Reshaping a minibinder against a bacterial homing endonuclease

The binder covers a surface formed by several helices of the target, the loops beside them and some neighbouring strands. The target is a bacterial LAGLIDADG/HNH homing endonuclease, or possibly one domain of it, and the binder is a 68-residue miniprotein. Nothing here rests on binding measurements: every structure and every effect is a prediction.

Target sequence: MELSPEWVVGFTDGEGCFHVSINKHPEMSVGYQVLPEFVIVQHERDIQVLYALKRFFGCGVVRRNNADRWCLRIRKLSCLEKVCEFFSRHPLKTKKRVDFIRFCRIIRKMKENKHLTPEGLLEIVDIALLMNTQNRDTLLHIKRDLEARVRYSPPPSES

Starting binder: ESLFEEFRRMFREFVRENPEGDPDDDDDDDDDDKSRRRKAADIFAKFFESLSDEEEAEFFAQMRREQQ

Folding the sequences together gives this model.
């Protein structure tokens, strides 16, 4: 209630992380899983910040990161959509804004289930390559695999 | 004792009593029944819900001062 949007923007510019990883997942038909997350890490002495932000966004979990550091982690897609809506109305001021914009494009594509097809996942991989949140060689390998699948798909007018 | 220091003390006591547990034990929370199983983690959320508007404003003012 009293945590201002301006404070949240300033804090996130300094401390927030918008991260996307794409990992092999053999049990999915596309073979990969997209794992977006919004993370804030703080020392245990500042744990109140994590719970204030959890209350502010209305979601997320507080987890031990390691030793005396803890994190607020938001992974649920509906919650990440709320995060995207908030920072769209209250823009970040640093270079982090560029990563935020790319992150939210990926979230939107996932809400449209594009991560569940080779064509849609290829679009997501191209955005992730711009974000520098995962090893570039790993993403390029995934990209080549998906391009091969799209190239060999039959045309939709065959029926 | 400020409300801020009270929150810290509650958290340290929780950690001491639950050294292997996380305060939030579930990342997947779109089910209403799961909220009941997280009652220990919800103690901290209810702390904020119990505050008056003036108490909450003072809590965040102190948090800002200590973040300098």
């Amino acid at each position: 209630m009293e945590l201002s949007p301006e404070w949240v923007v300033g804090f996130t510019d300094g401390e927030g992380c918008f991260h996307v990883s794409i990992n092999k997942h053999p049990e999915m038909s596309v073979g990969y899983q997209v794992l977006p997350e919004f993370v804030i890490v703080q020392h245990e002495r500042d744990i109140q910040v994590l719970y204030a932000l959890k209350r502010f966004f209305g979601c997320g979990v507080v987890r031990r990161n390691n030793a005396d550091r803890w994190c607020l982690r938001i992974r649920k897609l509906s919650c990440l959509e709320k995060v995207c809506e908030f920072f769209s109305r209250h823009p970040l001021k640093t270079k982090k804004r560029v990563d935020f914009i790319r992150f939210c494009r990926i979230i939107r594509k996932m809400k449209e289930n594009k991560h569940l097809t080779p064509e849609g996942l290829l679009e997501i991989v191209d955005i992730a390559l711009l974000m520098n949140t995962q090893n570039r060689d790993t993403l390029l390998h995934i990209k080549r695999d998906l391009e091969a699948r799209v190239r060999y798909s039959p045309p939709p007018s065959e029926s | 004792e400020s409300l801020f220091e009270e929150f810290r003390r509650m958290f340290r006591e929780f950690v001491r009593e639950n050294p292997e547990g996380d305060p939030d034990d579930d990342d997947d929370d779109d089910d209403d029944d799961k909220s009941r199983r997280r009652k220990a983690a919800d103690i901290f959320a209810k702390f904020f819900e119990s505050l008056s508007d003036e108490e909450e404003a003072e809590f965040f003012a102190q948090m800002r001062r200590e973040q300098q």

Each step mutates the best design so far, called the parent, and is compared with it. All mutations are in the binder.

Q: Step 1 combines F11S, F44L, F59N and F60Y. Binder Phe11 lies against target Glu44, Ile47, Tyr51 and Trp70. Binder Phe44 meets target Tyr51, Phe59 meets target Gln48, and Phe60 meets target Glu2, Leu3 and Ala52. Does the binder become less sticky?

A: Yes, it is predicted to be less sticky, and the parent stays. The variant has no dependable placement on the target. Shrinking or adding polarity to four hydrophobic side chains probably costs packing, though no one mutation can be blamed.

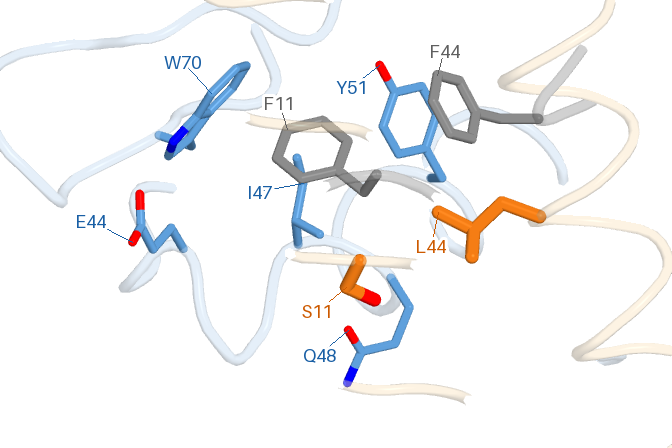
F11S and F44L near target Ile47, Tyr51 and Trp70, with old side chains gray, new ones orange and target residues blue. Throughout, dashed lines are the polar contacts of just the one model drawn; the discussion ignores those that don't recur across predictions.

Q: Step 2 makes F11L, D26T, F44L and D53N. The two phenylalanines again start out against target Tyr51. Binder Asp26 only grazes target Val61 and Arg63, and Asp53 grazes target Met1. Is this a weaker binder?

A: Yes, a weaker one by prediction, so it is dropped. How it would dock is uncertain. Leucine is hydrophobic but lacks a broad, flat face, which may matter beside the target's aromatic rings. The aspartate mutations could also contribute.

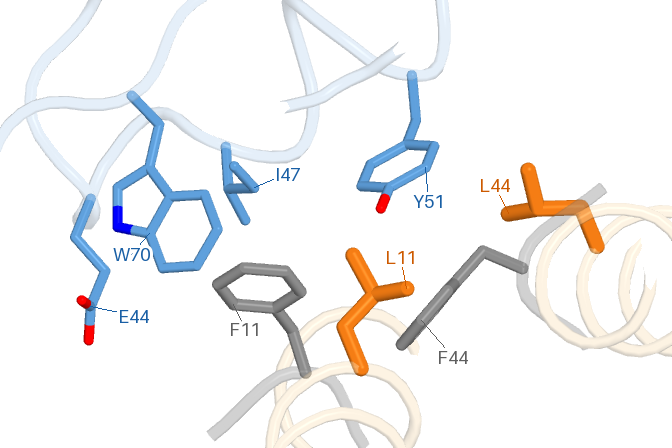
F11L and F44L, overlaid on the parent, near target Ile47, Tyr51 and Trp70.

Q: Step 3 pairs E56R with Q67F. Binder Glu56 forms a salt bridge with target Arg55, and both touches target Met1 and hydrogen-bonds to its backbone. Binder Gln67 hydrogen-bonds to target Asp46 and rests on Val49. What happens to binding?

A: It is predicted to go down, and the parent stands. No reliable complex emerges. Arginine would face a like charge, and phenylalanine cannot hydrogen-bond to the aspartate; either might explain the loss.

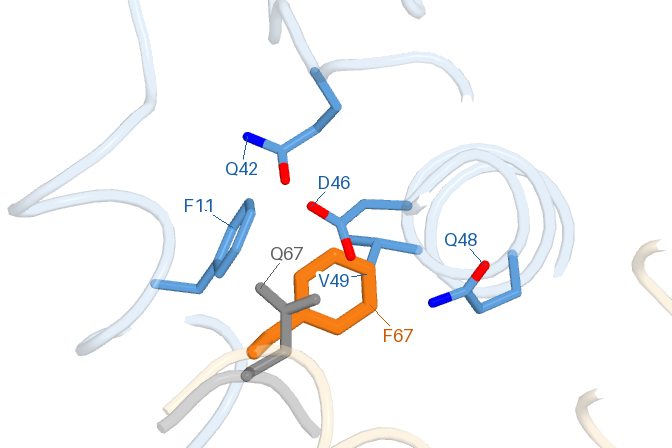
Q67F, overlaid on the parent, near target Phe11, Asp46 and Val49.

Q: Step 4 makes F7M, F11D, D53E and F60Y. Binder Phe7 sits against target Ile47, Gln48 and Tyr51, with Phe11 nearby on target Trp70. Binder Asp53 skims target Met1, and Phe60 covers target Leu3 and Ala52. Would ordering this give me a better binder?

A: No, the prediction is a worse binder, and it is set aside. Its position on the target is unresolved. One plausible cause among the four is the aspartate at 11, which puts a negative charge in a largely hydrophobic spot beside target Glu44.

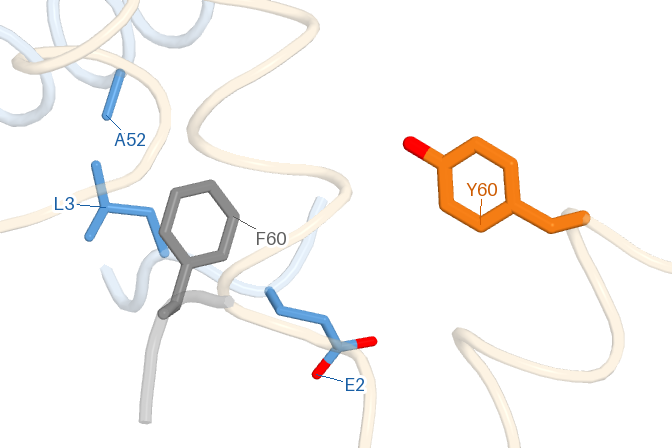
F60Y, overlaid on the parent, near target Glu2, Leu3 and Ala52.

Q: Step 5 pairs R12Q with Q67H. Binder Arg12 just brushes target Glu44, while Gln67 contacts target Asp46 and Val49. Does the binder become less sticky?

A: No, it is predicted to become stickier, and both mutations enter the parent. Binder Gln12 remains marginal. His67 lacks the glutamine's hydrogen bond but packs against target Phe11, Asp46 and Val49. A ring that is also polar may suit this mixed patch, although the two mutations are not tested separately.

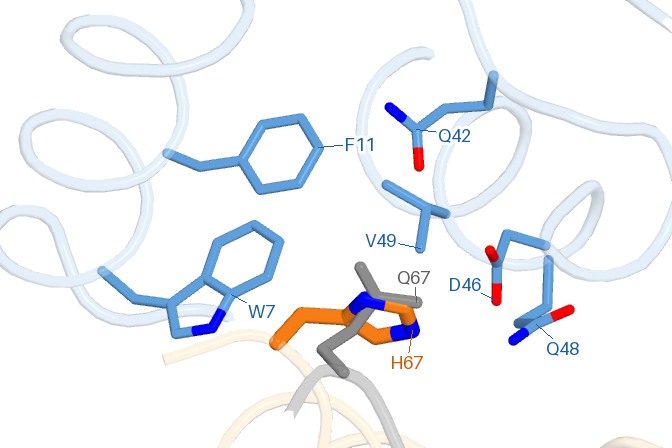
Q67H near target Trp7, Phe11, Asp46 and Val49.

Q: Step 6 makes P23W, D24I, F60A and H67D. Binder Pro23 touches target Val62 and Trp70. Binder Asp24 pairs with target Lys54, lies along Val61 and Val62, and hydrogen-bonds to the latter's backbone. Binder Phe60 covers target Leu3, and His67 adjoins target Asp46. Does this weaken the binder?

A: Yes, it is predicted to be far weaker and is discarded. No convincing binding mode appears. Alanine may leave a gap at 60, and aspartate at 67 may repel target Asp46, but the loop mutations cannot be ruled out.

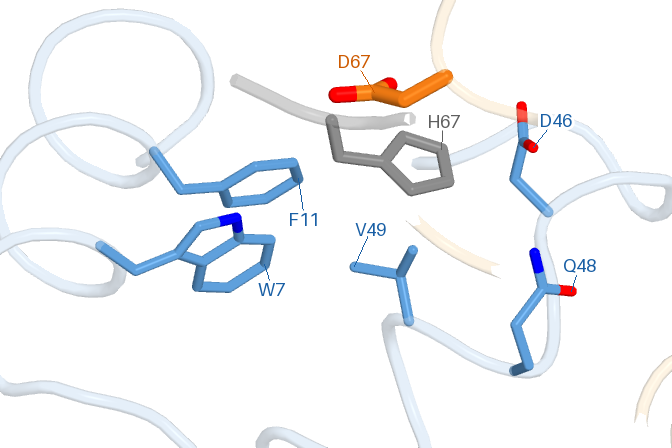
H67D, overlaid on the parent, near target Phe11, Asp46 and Val49.

Q: Step 7 is F60R alone. Binder Phe60, in the fourth helix, rests on target Glu2, Leu3 and Ala52. What happens to binding?

A: Predicted binding goes down, so Phe60 stays. The variant cannot be placed with confidence. Although target Glu2 offers an opposite charge, the leucine and alanine probably call for a nonpolar partner, which also fits the earlier losses involving tyrosine and alanine here.

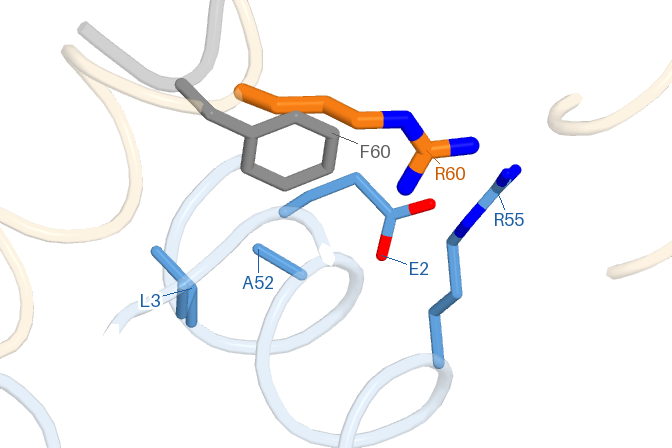
F60R, overlaid on the parent, near target Glu2, Leu3, Ala52 and Arg55.

Q: Step 8 is F4Y. Binder Phe4, early in the first helix, leans on target Gln48. Would ordering it give me a better binder?

A: Yes, a far better one by prediction, and it becomes the parent. Tyr4 keeps the packing and gains a hydrogen bond to target Gln48. That bond comes from the binder's backbone, so the added hydroxyl does not directly explain it. Binder Val15 also reaches target Glu44, and the Pro19 backbone bonds to target Arg64, while Met63 loses target Gln48. The binder may simply seat better overall.

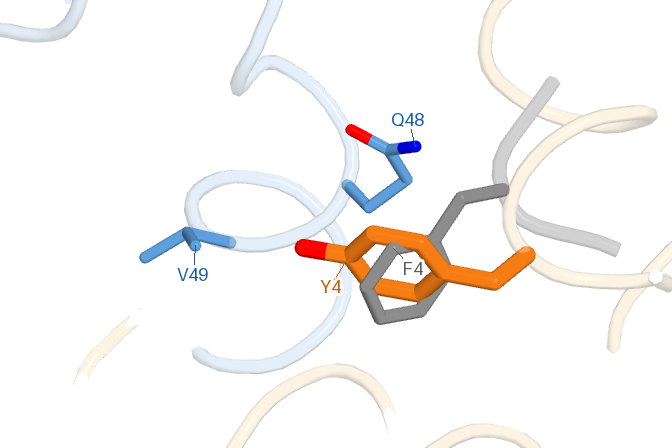
F4Y near target Gln48 and Val49.

Q: Step 9 is F48L. Binder Phe48, in the third helix, spans target Tyr51, Ala52 and Arg55. Does the binder become less sticky?

A: Yes, less sticky in the model, and the parent is kept. Leu48 hardly reaches target Arg55, and the binder shifts. Its Arg8 gains a salt bridge to target Asp46, and Tyr4 bonds to target Gln48 through its side chain instead of its backbone. However, binder Phe7 leaves target Ile47 and Gln48. In this parent, the new seating seems to cost more than it returns.

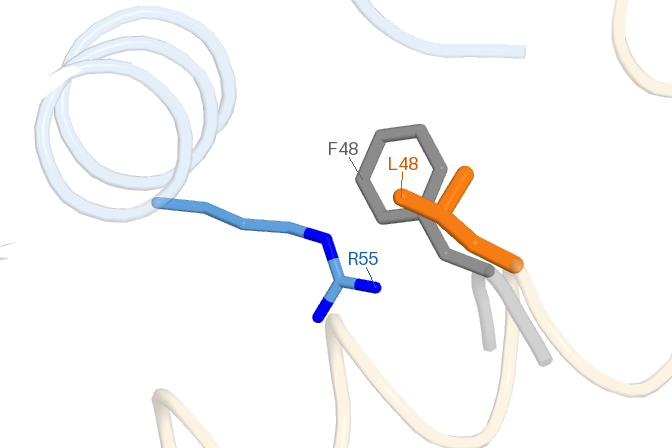
F48L near target Arg55, with the parent overlaid on the variant.

Q: Step 10 pairs F7A with H67R. Binder Phe7 covers target Ile47, Gln48 and Tyr51, and His67 touches target Phe11, Asp46 and Val49. Is the result a weaker binder?

A: Yes, far weaker by prediction, and neither mutation is kept. The docking is too uncertain to read contacts from. Arginine could in principle pair with target Asp46, but losing both rings probably removes too much packing.

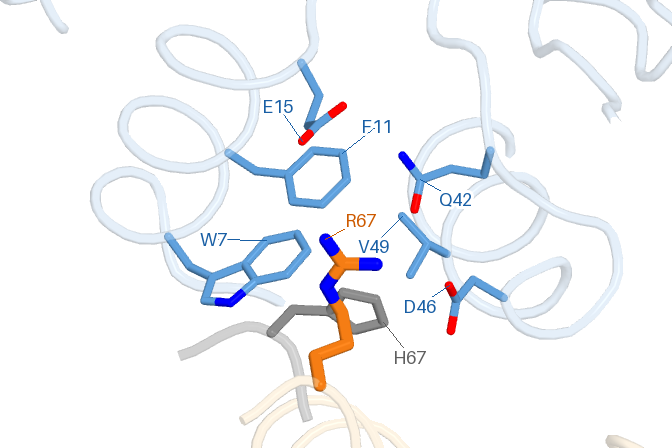
H67R, overlaid on the parent, near target Phe11, Glu15 and Asp46.

Q: Step 11 is F7W alone, changing the binder ring that lies on target Ile47, Gln48 and Tyr51. What happens to binding?

A: It is predicted to fall sharply, so Phe7 stays. The tryptophan finds no lasting contact, and the binder moves. Binder Phe11 leaves target Glu44 and Trp70 for Gln48, and Tyr4 loses its backbone bond. New links from binder Asp22 to target Tyr51 and Lys54 do not compensate. The site appears to fit phenylalanine closely, with little room for a larger ring.

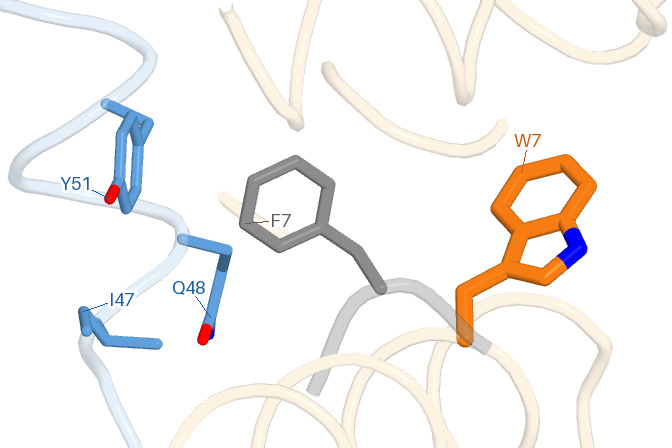
F7W near target Ile47, Gln48 and Tyr51.

Q: Step 12 makes D24P, A40G, A41S and R64Q. Binder Asp24 has a salt bridge to target Lys54, plus packing and hydrogen bonds along target Val61 to Arg63. Binder Ala40 has no regular partner, Ala41 grazes target Lys54, and Arg64 lies on target Trp7. Would ordering this give me a better binder?

A: Yes, a better binder is predicted, and all four carry forward. Binder Pro24, Gly40 and Ser41 make no consistent contact, but other aspartates step in: Asp42 pairs with target Lys54, and Asp25 with target Arg63. Binder Gln64 packs against target Leu3 and Trp7 and hydrogen-bonds to the Ser4 backbone, while binder Arg8 gains target Gln48. The shorter, neutral glutamine may fit well, but the credit belongs to the group.

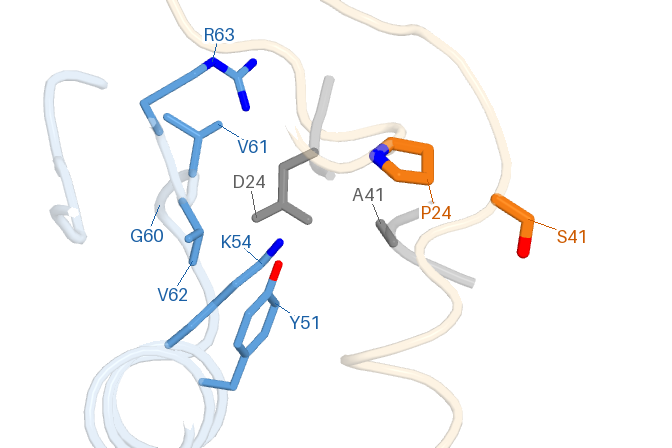
D24P and A41S near target Lys54, Val61, Val62 and Arg63.

Q: Step 13 is V15I. Binder Val15, in the first helix, touches target Glu44 and Trp70. Does the binder become less sticky?

A: No, it is predicted to be about equally sticky, and the parent stays. Ile15 keeps target Trp70 but not Glu44. Binder Pro23 gains a backbone bond to target Arg63, while Asp22 loses its bond to target Arg64 and Phe48 loses target Ala52. Either branched hydrophobic side chain seems adequate beside the tryptophan.

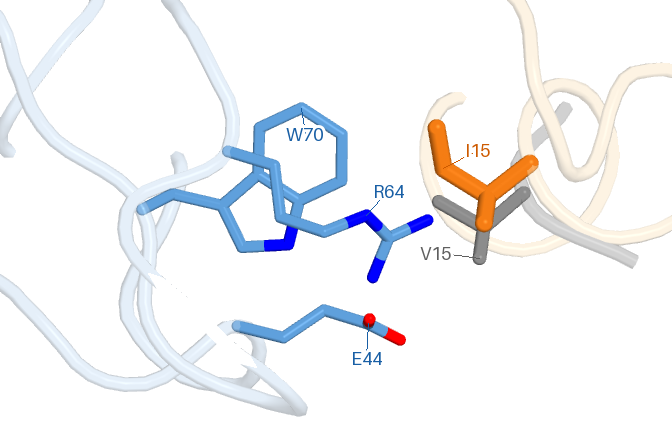
V15I near target Glu44, Arg64 and Trp70.

Q: Step 14 is A45E. Binder Ala45, in the third helix, makes only glancing contact with target Tyr51. Does this make a weaker binder?

A: Yes, a weaker one in the prediction, and it is not kept. Glu45 does form a salt bridge with target Lys54, but binder Asp42 loses its own. Binder Asp25 also parts from target Arg63, and Pro23 from target Val62. The new charge probably competes for a partner already taken and unsettles the loop.

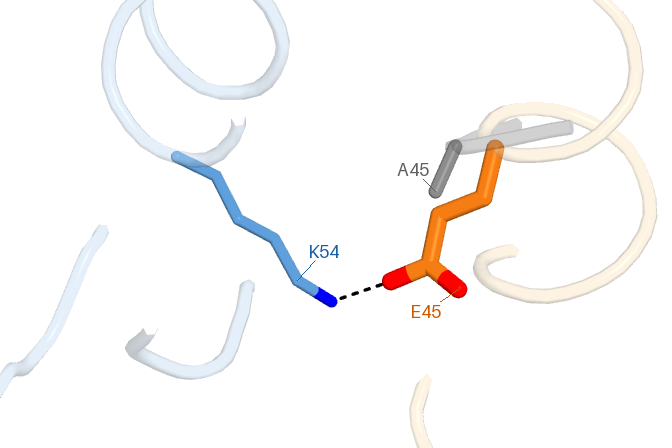
A45E near target Lys54.

Q: Step 15 makes F7E, E20F, D22T and D29E. Binder Phe7 sits on target Ile47, Gln48 and Tyr51. In the loop, Glu20 brushes target Arg64, Asp22 pairs with target Arg63 and bonds to the Arg64 backbone, and Asp29 touches target Val61. What happens to binding?

A: Predicted binding drops steeply, and the parent stands. No trustworthy arrangement is found. A charge in the hydrophobic site at 7 and the removal of Asp22's charge are both plausible causes, and cannot be separated here.

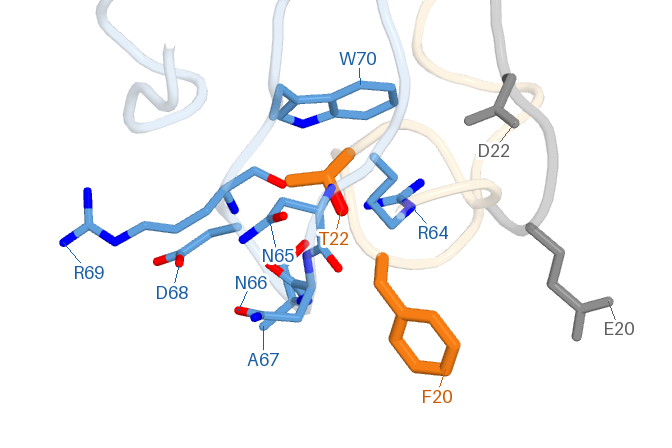
D22T and E20F, overlaid on the parent, near target Arg64, Asn65 and Trp70.

Q: Step 16 is M63F. Binder Met63, in the fourth helix, nestles among target Leu3, Trp7, Val49 and Ala52. Would ordering it give me a better binder?

A: No, a much worse one is expected, so Met63 stays. The ring keeps target Trp7 and Val49 but trades Leu3 and Ala52 for the charged Asp46. Binder Arg8, Pro23 and Phe60 also lose contacts. Flexible methionine probably follows this hollow in a way a rigid ring cannot.

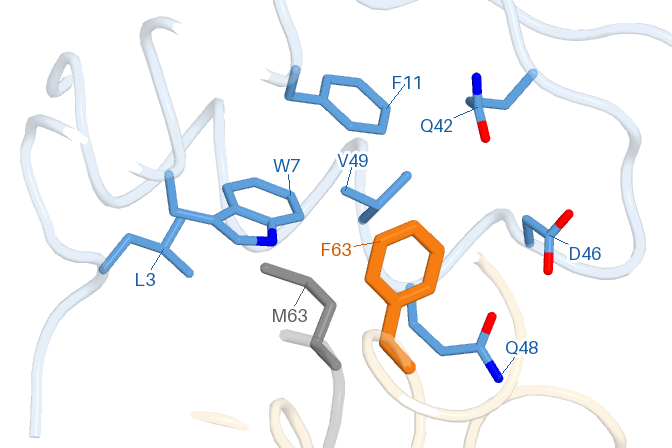
M63F near target Leu3, Trp7, Asp46 and Val49.

Q: Step 17 pairs F7Y with A57V. Binder Phe7 contacts target Ile47, Gln48 and Tyr51, and Ala57 touches target Met1. Does the binder become less sticky?

A: Yes, less sticky by prediction, and both are dropped. Neither new side chain holds on to the target, and the binder is displaced. Its Phe11 trades target Glu44 for Gln48, and Tyr4 loses packing and its backbone bond, despite new hydrogen bonds from Tyr4 and Gln12. The resemblance to F7W suggests that even a hydroxyl is too much at 7, though A57V may contribute.

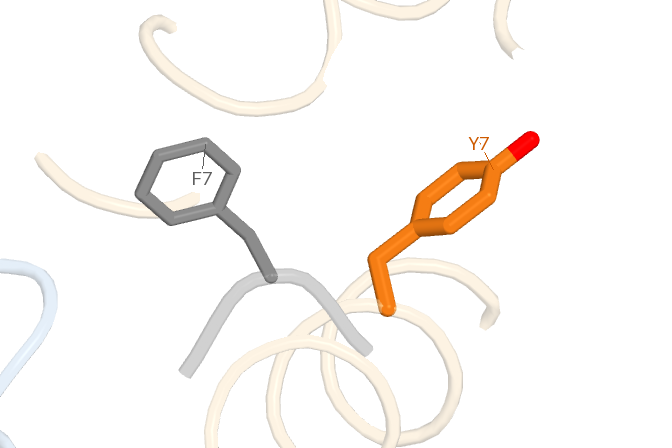
F7Y, with the parent overlaid on the variant and no target residue close enough to draw.

Q: Step 18 makes F48L in the parent from step 12. Binder Phe48 again spans target Tyr51, Ala52 and Arg55. Is this a weaker binder?

A: Not weaker; it is predicted to be stronger, in fact, and becomes the parent. Leu48 packs against target Arg55, and the binder shifts. Its Glu20 forms a backbone-to-backbone bond with target Arg64, and Asp22 pairs with target Lys54 and touches Val61. Binder Tyr4 loses its backbone bond, Arg8 loses target Gln48, and Val15 loses target Glu44. The contrast with step 9 suggests that the step 12 mutations let the loop settle into a favorable new position.

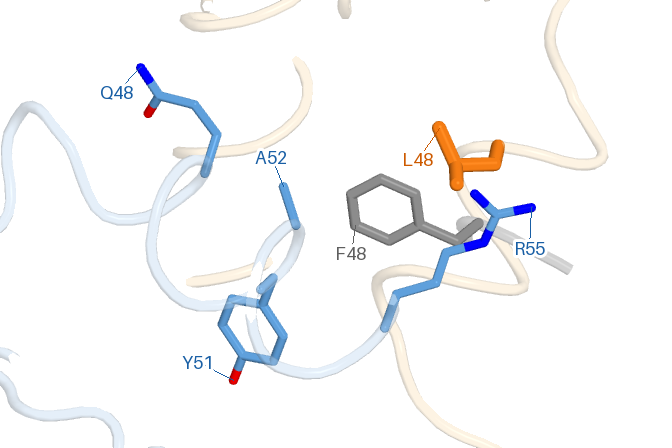
F48L near target Gln48, Tyr51, Ala52 and Arg55.

That design is the best overall. It carries F4Y, R12Q, D24P, A40G, A41S, F48L, R64Q and Q67H, has a confidently modelled interface, and is predicted to bind far better than the start.

Final binder: ESLYEEFRRMFQEFVRENPEGDPPDDDDDDDDDKSRRRKGSDIFAKFLESLSDEEEAEFFAQMQREHQ

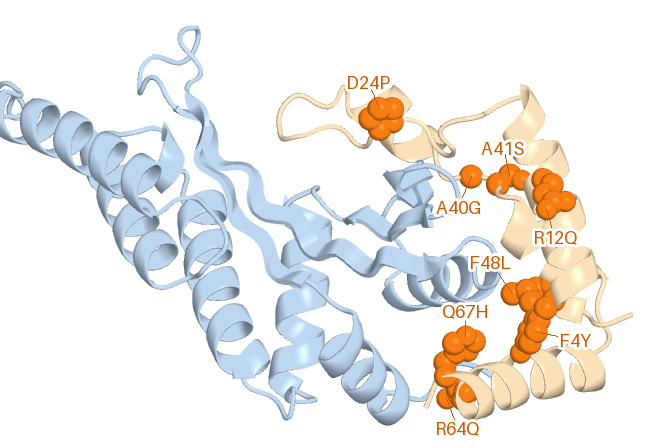
The final complex, with the target pale blue, the binder pale orange and side chains that differ from the start as orange spheres.

The predictions favor hydrophobic packing around target Ile47, Tyr51 and Trp70, supplied by binder Phe7, Phe11 and Phe44, with valine or isoleucine at 15. Every variant replacing one of those phenylalanines fares worse, though only F7W is tested alone. Beside target Gln48, tyrosine at binder position 4 is strongly preferred to phenylalanine.

Around target Leu3, Trp7, Val49 and Ala52, the predictions favor nonpolar Phe60 and flexible Met63 from the binder. Its Gln64 and His67, each adopted alongside other mutations, combine packing with hydrogen bonds to target Ser4 and Asp46. Along the target strands, the favored binder loop offers backbone hydrogen bonds, with Asp22 paired to target Lys54. Leucine at binder position 48 is favored only with the step 12 mutations in place.

The predictions argue against a larger ring at binder position 7, arginine at 60, phenylalanine at 63, and a glutamate at 45 that competes for an already paired lysine.